# Substitutions in a minibinder against a RICIN domain-containing protein

The target is a RICIN domain-containing protein from Streptomyces.

Target sequence: MNNHSGKCLTVQGASKADNATVNQYRCVGARNQQWAVERGGGDPSLGTLVLRNVNSGKCLTVHGGAAKGARLDQYDCIAGTNQSFSYLPVALRHTPLYAHPLTAKLAVDVQGASTADNAPVILWRDNHNSNQRWDITRHP

Starting binder sequence: SYLIKIIKFFYKMMKTDSIEELKKIEDEAHDEFIKFLEENYYKDDKGIFYKPKKDPKLNRLTARLFRRLLANIDEKIQKLKEEEKKKQ

All structures and outcomes described here are predictions from a model and have not been verified by experiment.

## 1. K23->D

Binder K23, in helix 2, rests against target H128 and hydrogen-bonds to N129. The K23->D form is predicted to perform on a par with the starting design, which remains the template. Aspartate only grazes H128, suggesting that the lysine's hydrogen bond is dispensable.

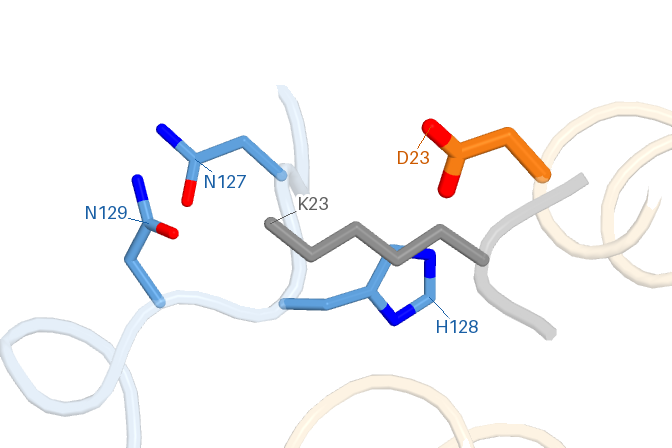
K23->D beside target N127, H128 and N129, with the old side chain gray, the new one orange and target residues blue. The close-ups each come from a single predicted structure, whose polar contacts are dashed; a bond that most other predictions lack is treated as absent in the text.

## 2. R64->L

Binder R64, in helix 3, lies against target S45. R64->L seems to leave predicted affinity intact. Leucine keeps the contact, which apparently needs no positive charge.

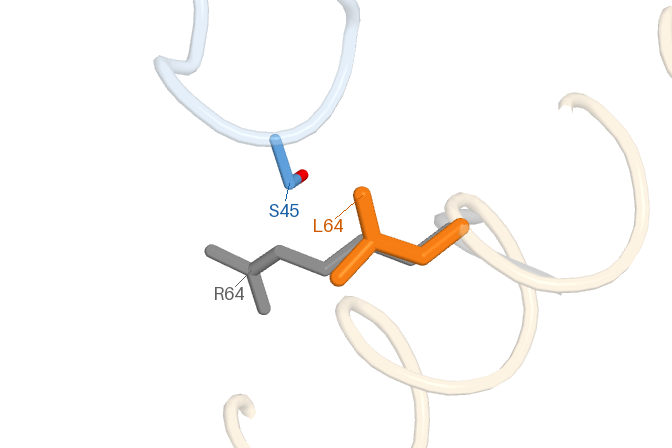
R64->L beside target S45.

## 3. E38->K and A63->R

Binder E38 (helix 2) grazes target T103, and binder A63 (helix 3) grazes S45 and L46. Benchmarked against the template, the double variant ranks far lower for predicted binding. The complex cannot be modelled reliably, so no contacts explain the loss. Crowding by arginine or the added positive charge could be responsible.

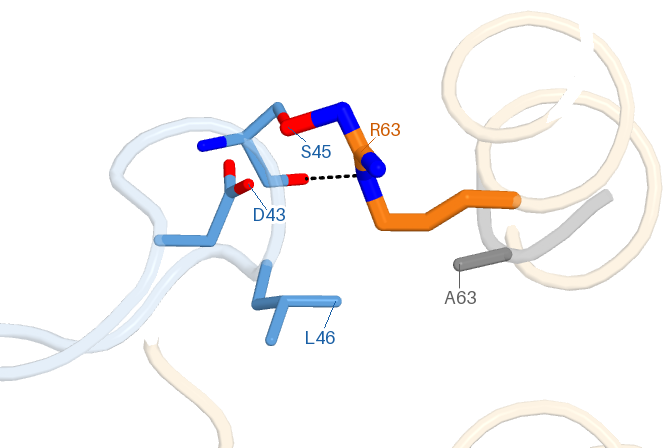
A63->R beside target D43, S45 and L46.

## 4. R64->K

Lysine replaces binder R64, the helix 3 neighbour of target S45. In the model, this form performs as well as the template. Lysine still meets S45, and binder D27 gains a backbone hydrogen bond with target K105. Position 64 appears tolerant.

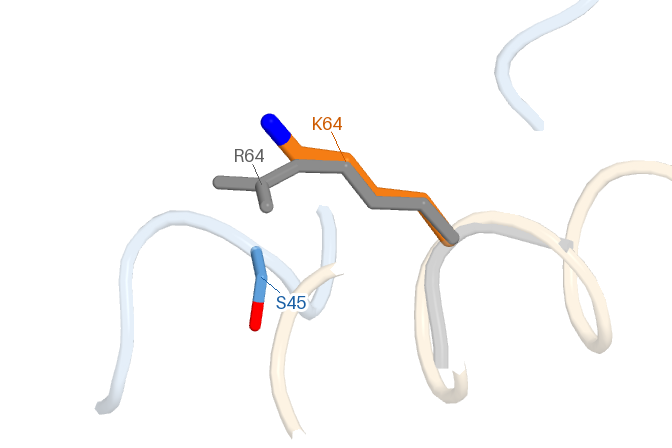
R64->K beside target S45.

## 5. K8->I

Binder K8, in helix 1, has no lasting contact with the target. K8->I seems to leave computed affinity unchanged. Isoleucine also stays off the interface, a likely reason, although the backbone hydrogen bond between binder D27 and target K105 appears again.

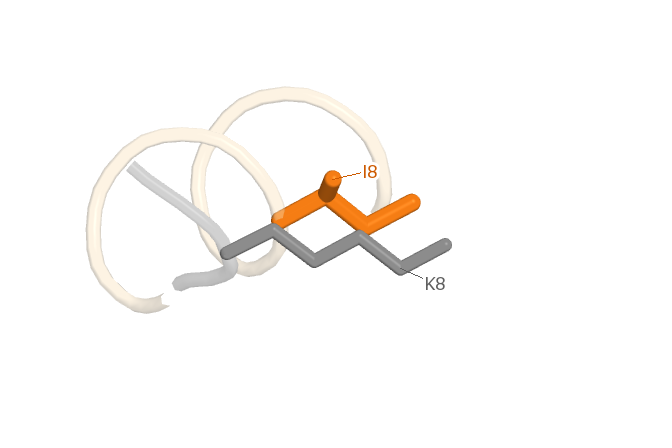
K8->I, with no target residue close enough to show.

## 6. L37->S

Binder L37, in helix 2, sits against target L46. The L37->S variant ranks level with the template for predicted binding. Serine scarcely reaches L46, while binder A63 settles against target S45. The leucine contact may be minor, or its loss compensated.

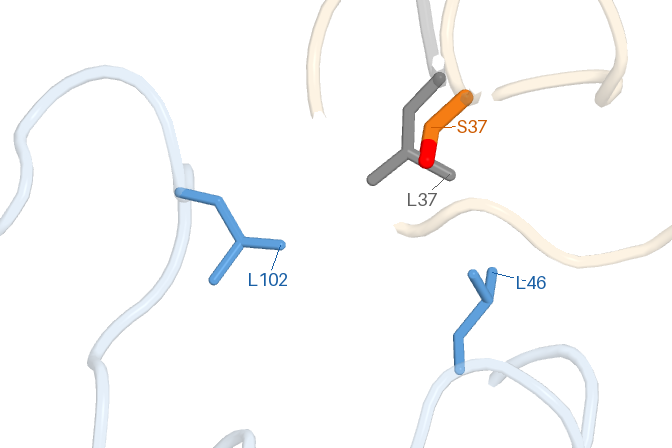
L37->S beside target L46 and L102.

## 7. H30->F and K46->D

Binder H30 (helix 2) contacts target Y98 and K105, and binder loop residue K46 contacts target T81. The doubly substituted form is predicted to outperform the template and replaces it. F30 keeps both partners, while D46 adds a hydrogen bond to its contact with T81. That bond may help, as may a less polar ring against the tyrosine and the lysine's aliphatic stem, but neither substitution is tested alone.

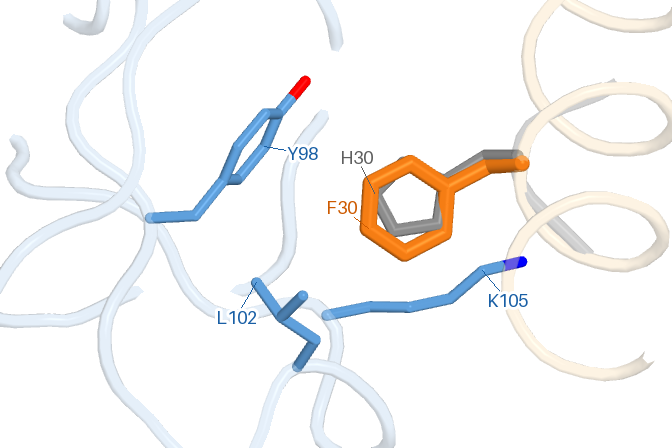
H30->F beside target Y98, L102 and K105.

## 8. A71->Y

In the new template, binder A71 (helix 3) only brushes target L88, P89 and V90. A71->Y seems to preserve predicted affinity. Tyrosine lies against L88 and P89 and hydrogen-bonds to the target R93 backbone. Binder R67 loses its bond to the target L46 backbone, possibly offsetting those gains.

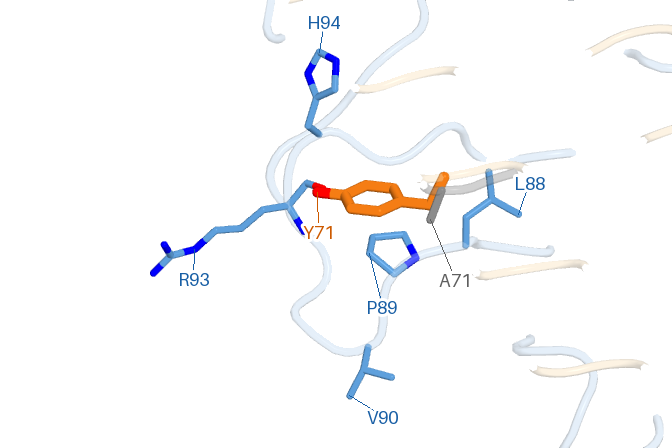
A71->Y beside target L88, P89, V90, R93 and H94.

## 9. I48->Q and D74->H

Binder loop residue I48 contacts target T81 and H100, and binder D74 (helix 3) forms a salt bridge with target R133. Compared with the template, the variant ranks about equally for modelled binding. Q48 hydrogen-bonds to T81 and the target G42 backbone but leaves H100. H74 touches target L88, P96 and R133 and hydrogen-bonds to Y98 and R133. The new interactions may simply balance those given up.

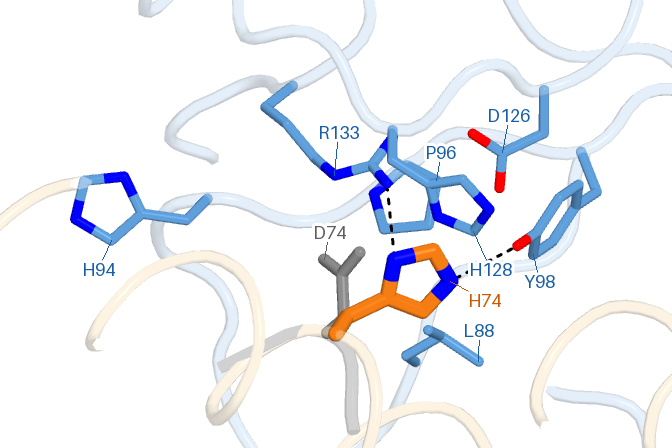
D74->H beside target residues including L88, P96, Y98 and R133.

## 10. I48->M

Methionine replaces binder I48, the loop residue touching target T81 and H100. The I48->M form is predicted to perform better than the template and is carried forward. It keeps both contacts and reaches target G41 and G42. Elsewhere, binder R60 gains contact with target D43, and binder F33 loses target L46. A longer, flexible, nonpolar side chain probably spans this site better than branched isoleucine.

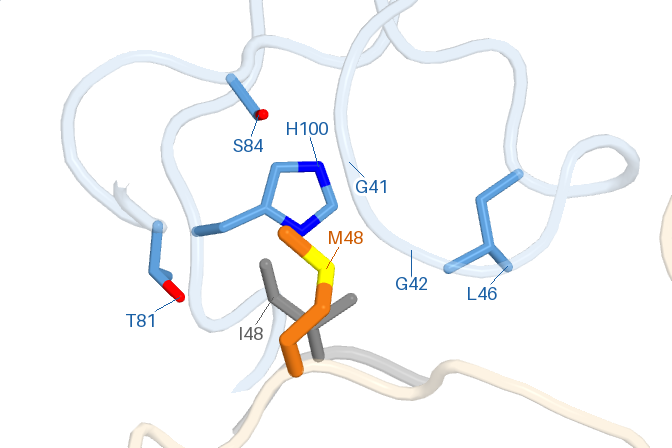
I48->M beside target residues including G41, G42, T81 and H100.

## 11. E26->F

Binder E26, in helix 2, touches and hydrogen-bonds to target H128, close to the like-charged target D126. E26->F seems to enhance predicted affinity, and this design becomes the template. Phenylalanine rests against H128 without the hydrogen bond. Relief of charge repulsion, together with ring packing, plausibly outweighs that loss.

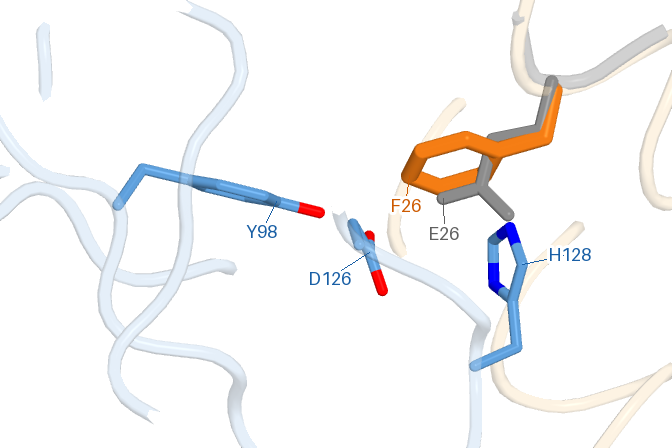
E26->F beside target Y98, D126 and H128.

## 12. F9->R

Binder F9, in helix 1, makes no persistent target contact. Benchmarked against the template, the F9->R variant ranks equally for predicted binding. Arginine finds no steady partner either, consistent with a position outside the interface.

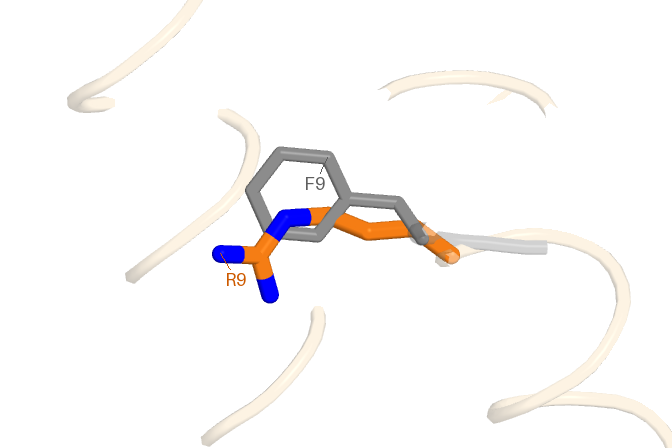
F9->R, with no target residue close enough to show.

## 13. F49->H

Binder loop residue F49 shares a backbone-to-backbone hydrogen bond with target D43. The F49->H form is expected to perform much like the template. The bond survives, presumably because it does not involve the side chain.

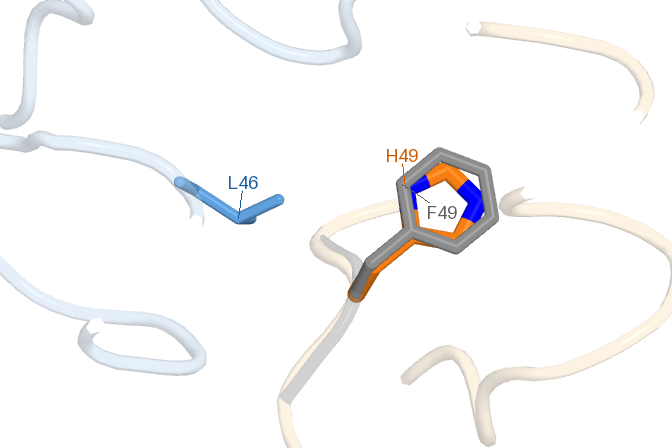
F49->H beside target L46.

## 14. M13->L and K23->I

Binder M13 (helix 1) has no stable target contact, while binder K23 (helix 2) leans on target H128. Together the substitutions seem to leave predicted affinity intact. L13 stays off the interface and I23 retains H128, again suggesting that position 23 needs no positive charge.

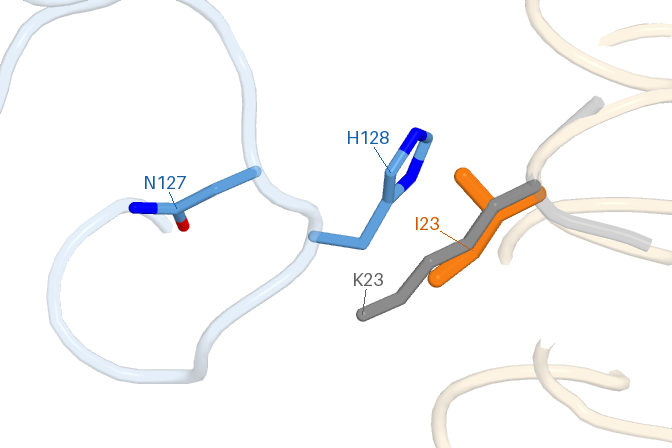
K23->I beside target N127 and H128.

## 15. I34->F and I77->Y

Binder I34 (helix 2) contacts target L102 and T103, and binder I77 (helix 3) contacts target H128. The variant ranks below the template for predicted binding. F34 keeps only T103. Y77 still meets H128, but binder K81 loses its hydrogen bonds to target N129 and the H128 backbone. One or both rings may be too bulky for their sites.

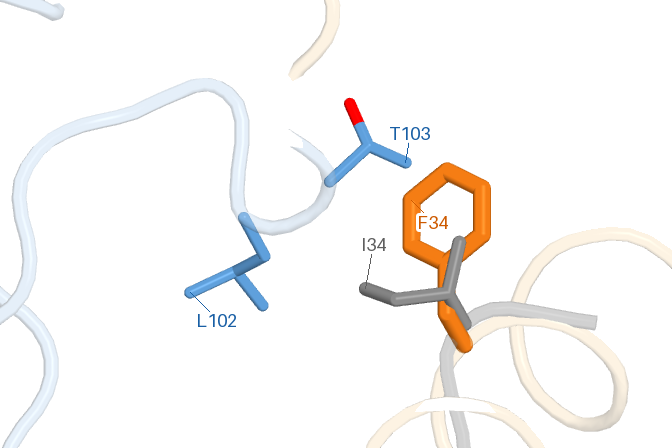
I34->F beside target L102 and T103.

## 16. D46->S and K51->R

Binder loop residue D46 touches target T81, and binder K51 (strand 2) grazes target D43. In the model, this form performs on a par with the template. S46 touches and hydrogen-bonds to T81, while R51 remains marginal. A negative charge at position 46 therefore seems unnecessary.

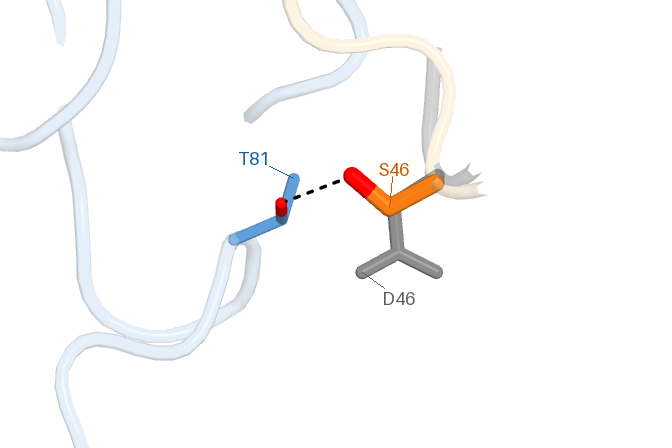
D46->S beside target T81.

## 17. F49->Y

Tyrosine replaces binder loop residue F49, whose backbone bonds to that of target D43. F49->Y seems to leave computed affinity as it was. The bond persists, and an added contact with target L46 apparently contributes little.

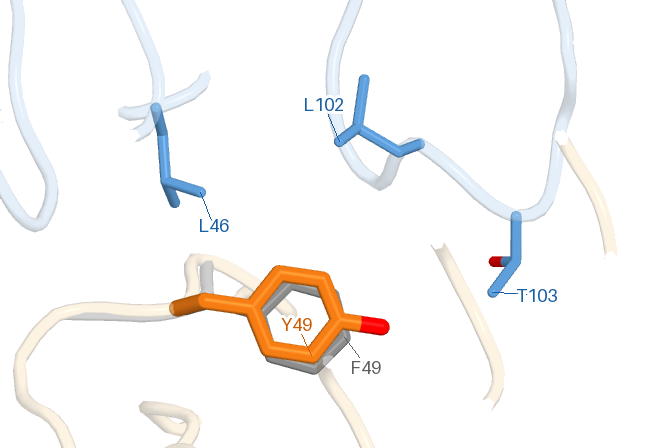
F49->Y beside target L46, L102 and T103.

## 18. R60->I and D74->A

In helix 3, binder R60 touches target S45 and forms a salt bridge with D43, while binder D74 pairs with target R133 and hydrogen-bonds to H128. Benchmarked against the template, the variant ranks lower for predicted binding. I60 only skims D43 and S45, and A74 hardly reaches target L88. Binder M48 loses target G41 and G42, and binder F49 loses its bond to D43, although binder Y41 gains one. Removal of the salt bridges is a likely cause, but their contributions cannot be separated.

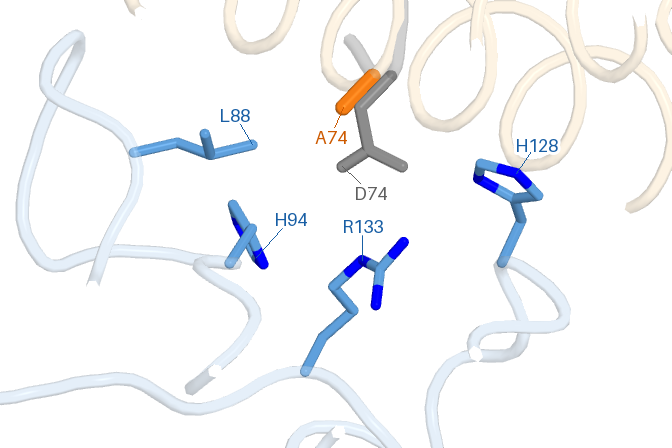
D74->A beside target L88, H94, H128 and R133.

## Final design and target preferences

Design 11 is the best overall. It carries H30->F, K46->D, I48->M and E26->F, and ranks far above the start for predicted binding, with a confidently modelled interface.

Final binder sequence: SYLIKIIKFFYKMMKTDSIEELKKIFDEAFDEFIKFLEENYYKDDDGMFYKPKKDPKLNRLTARLFRRLLANIDEKIQKLKEEEKKKQ

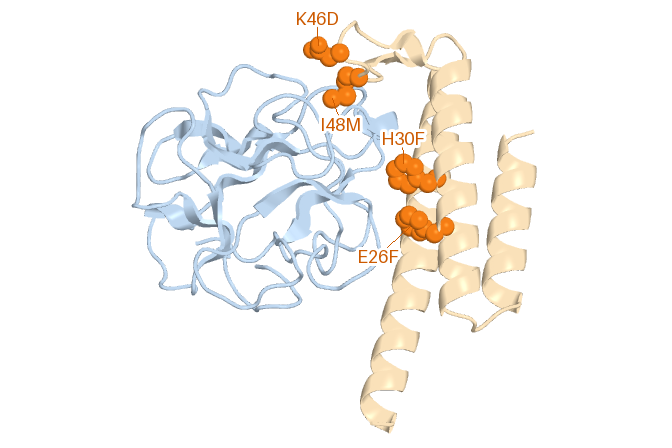
The final complex, with the target pale blue, the binder pale orange and side chains that differ from the start as orange spheres.

In binder helix 2, the predictions favor phenylalanine over glutamate at position 26, beside target H128 and the acidic D126. They also favor phenylalanine at 30, against target Y98 and K105, combined with a small polar residue at loop position 46, beside target T81. Binder D27 and D31 form salt bridges with target K105, though neither is varied.

At binder position 48, the predictions favor flexible, nonpolar methionine, which spans target G41, G42, T81 and H100. Position 49 interacts through its backbone and accepts each ring tried. In helix 3, the favored design keeps arginine at 60 for target D43, a polar partner at 74 for target R133, and hydrogen bonds from binder R67 and K81 to the target backbone.

Binder positions 8, 9, 13, 23, 37, 51, 64 and 71 tolerate the substitutions tried without predicted gain. The predictions disfavor three paired changes: aromatic rings at 34 and 77, nonpolar residues at 60 and 74, and, most strongly, basic residues at 38 and 63.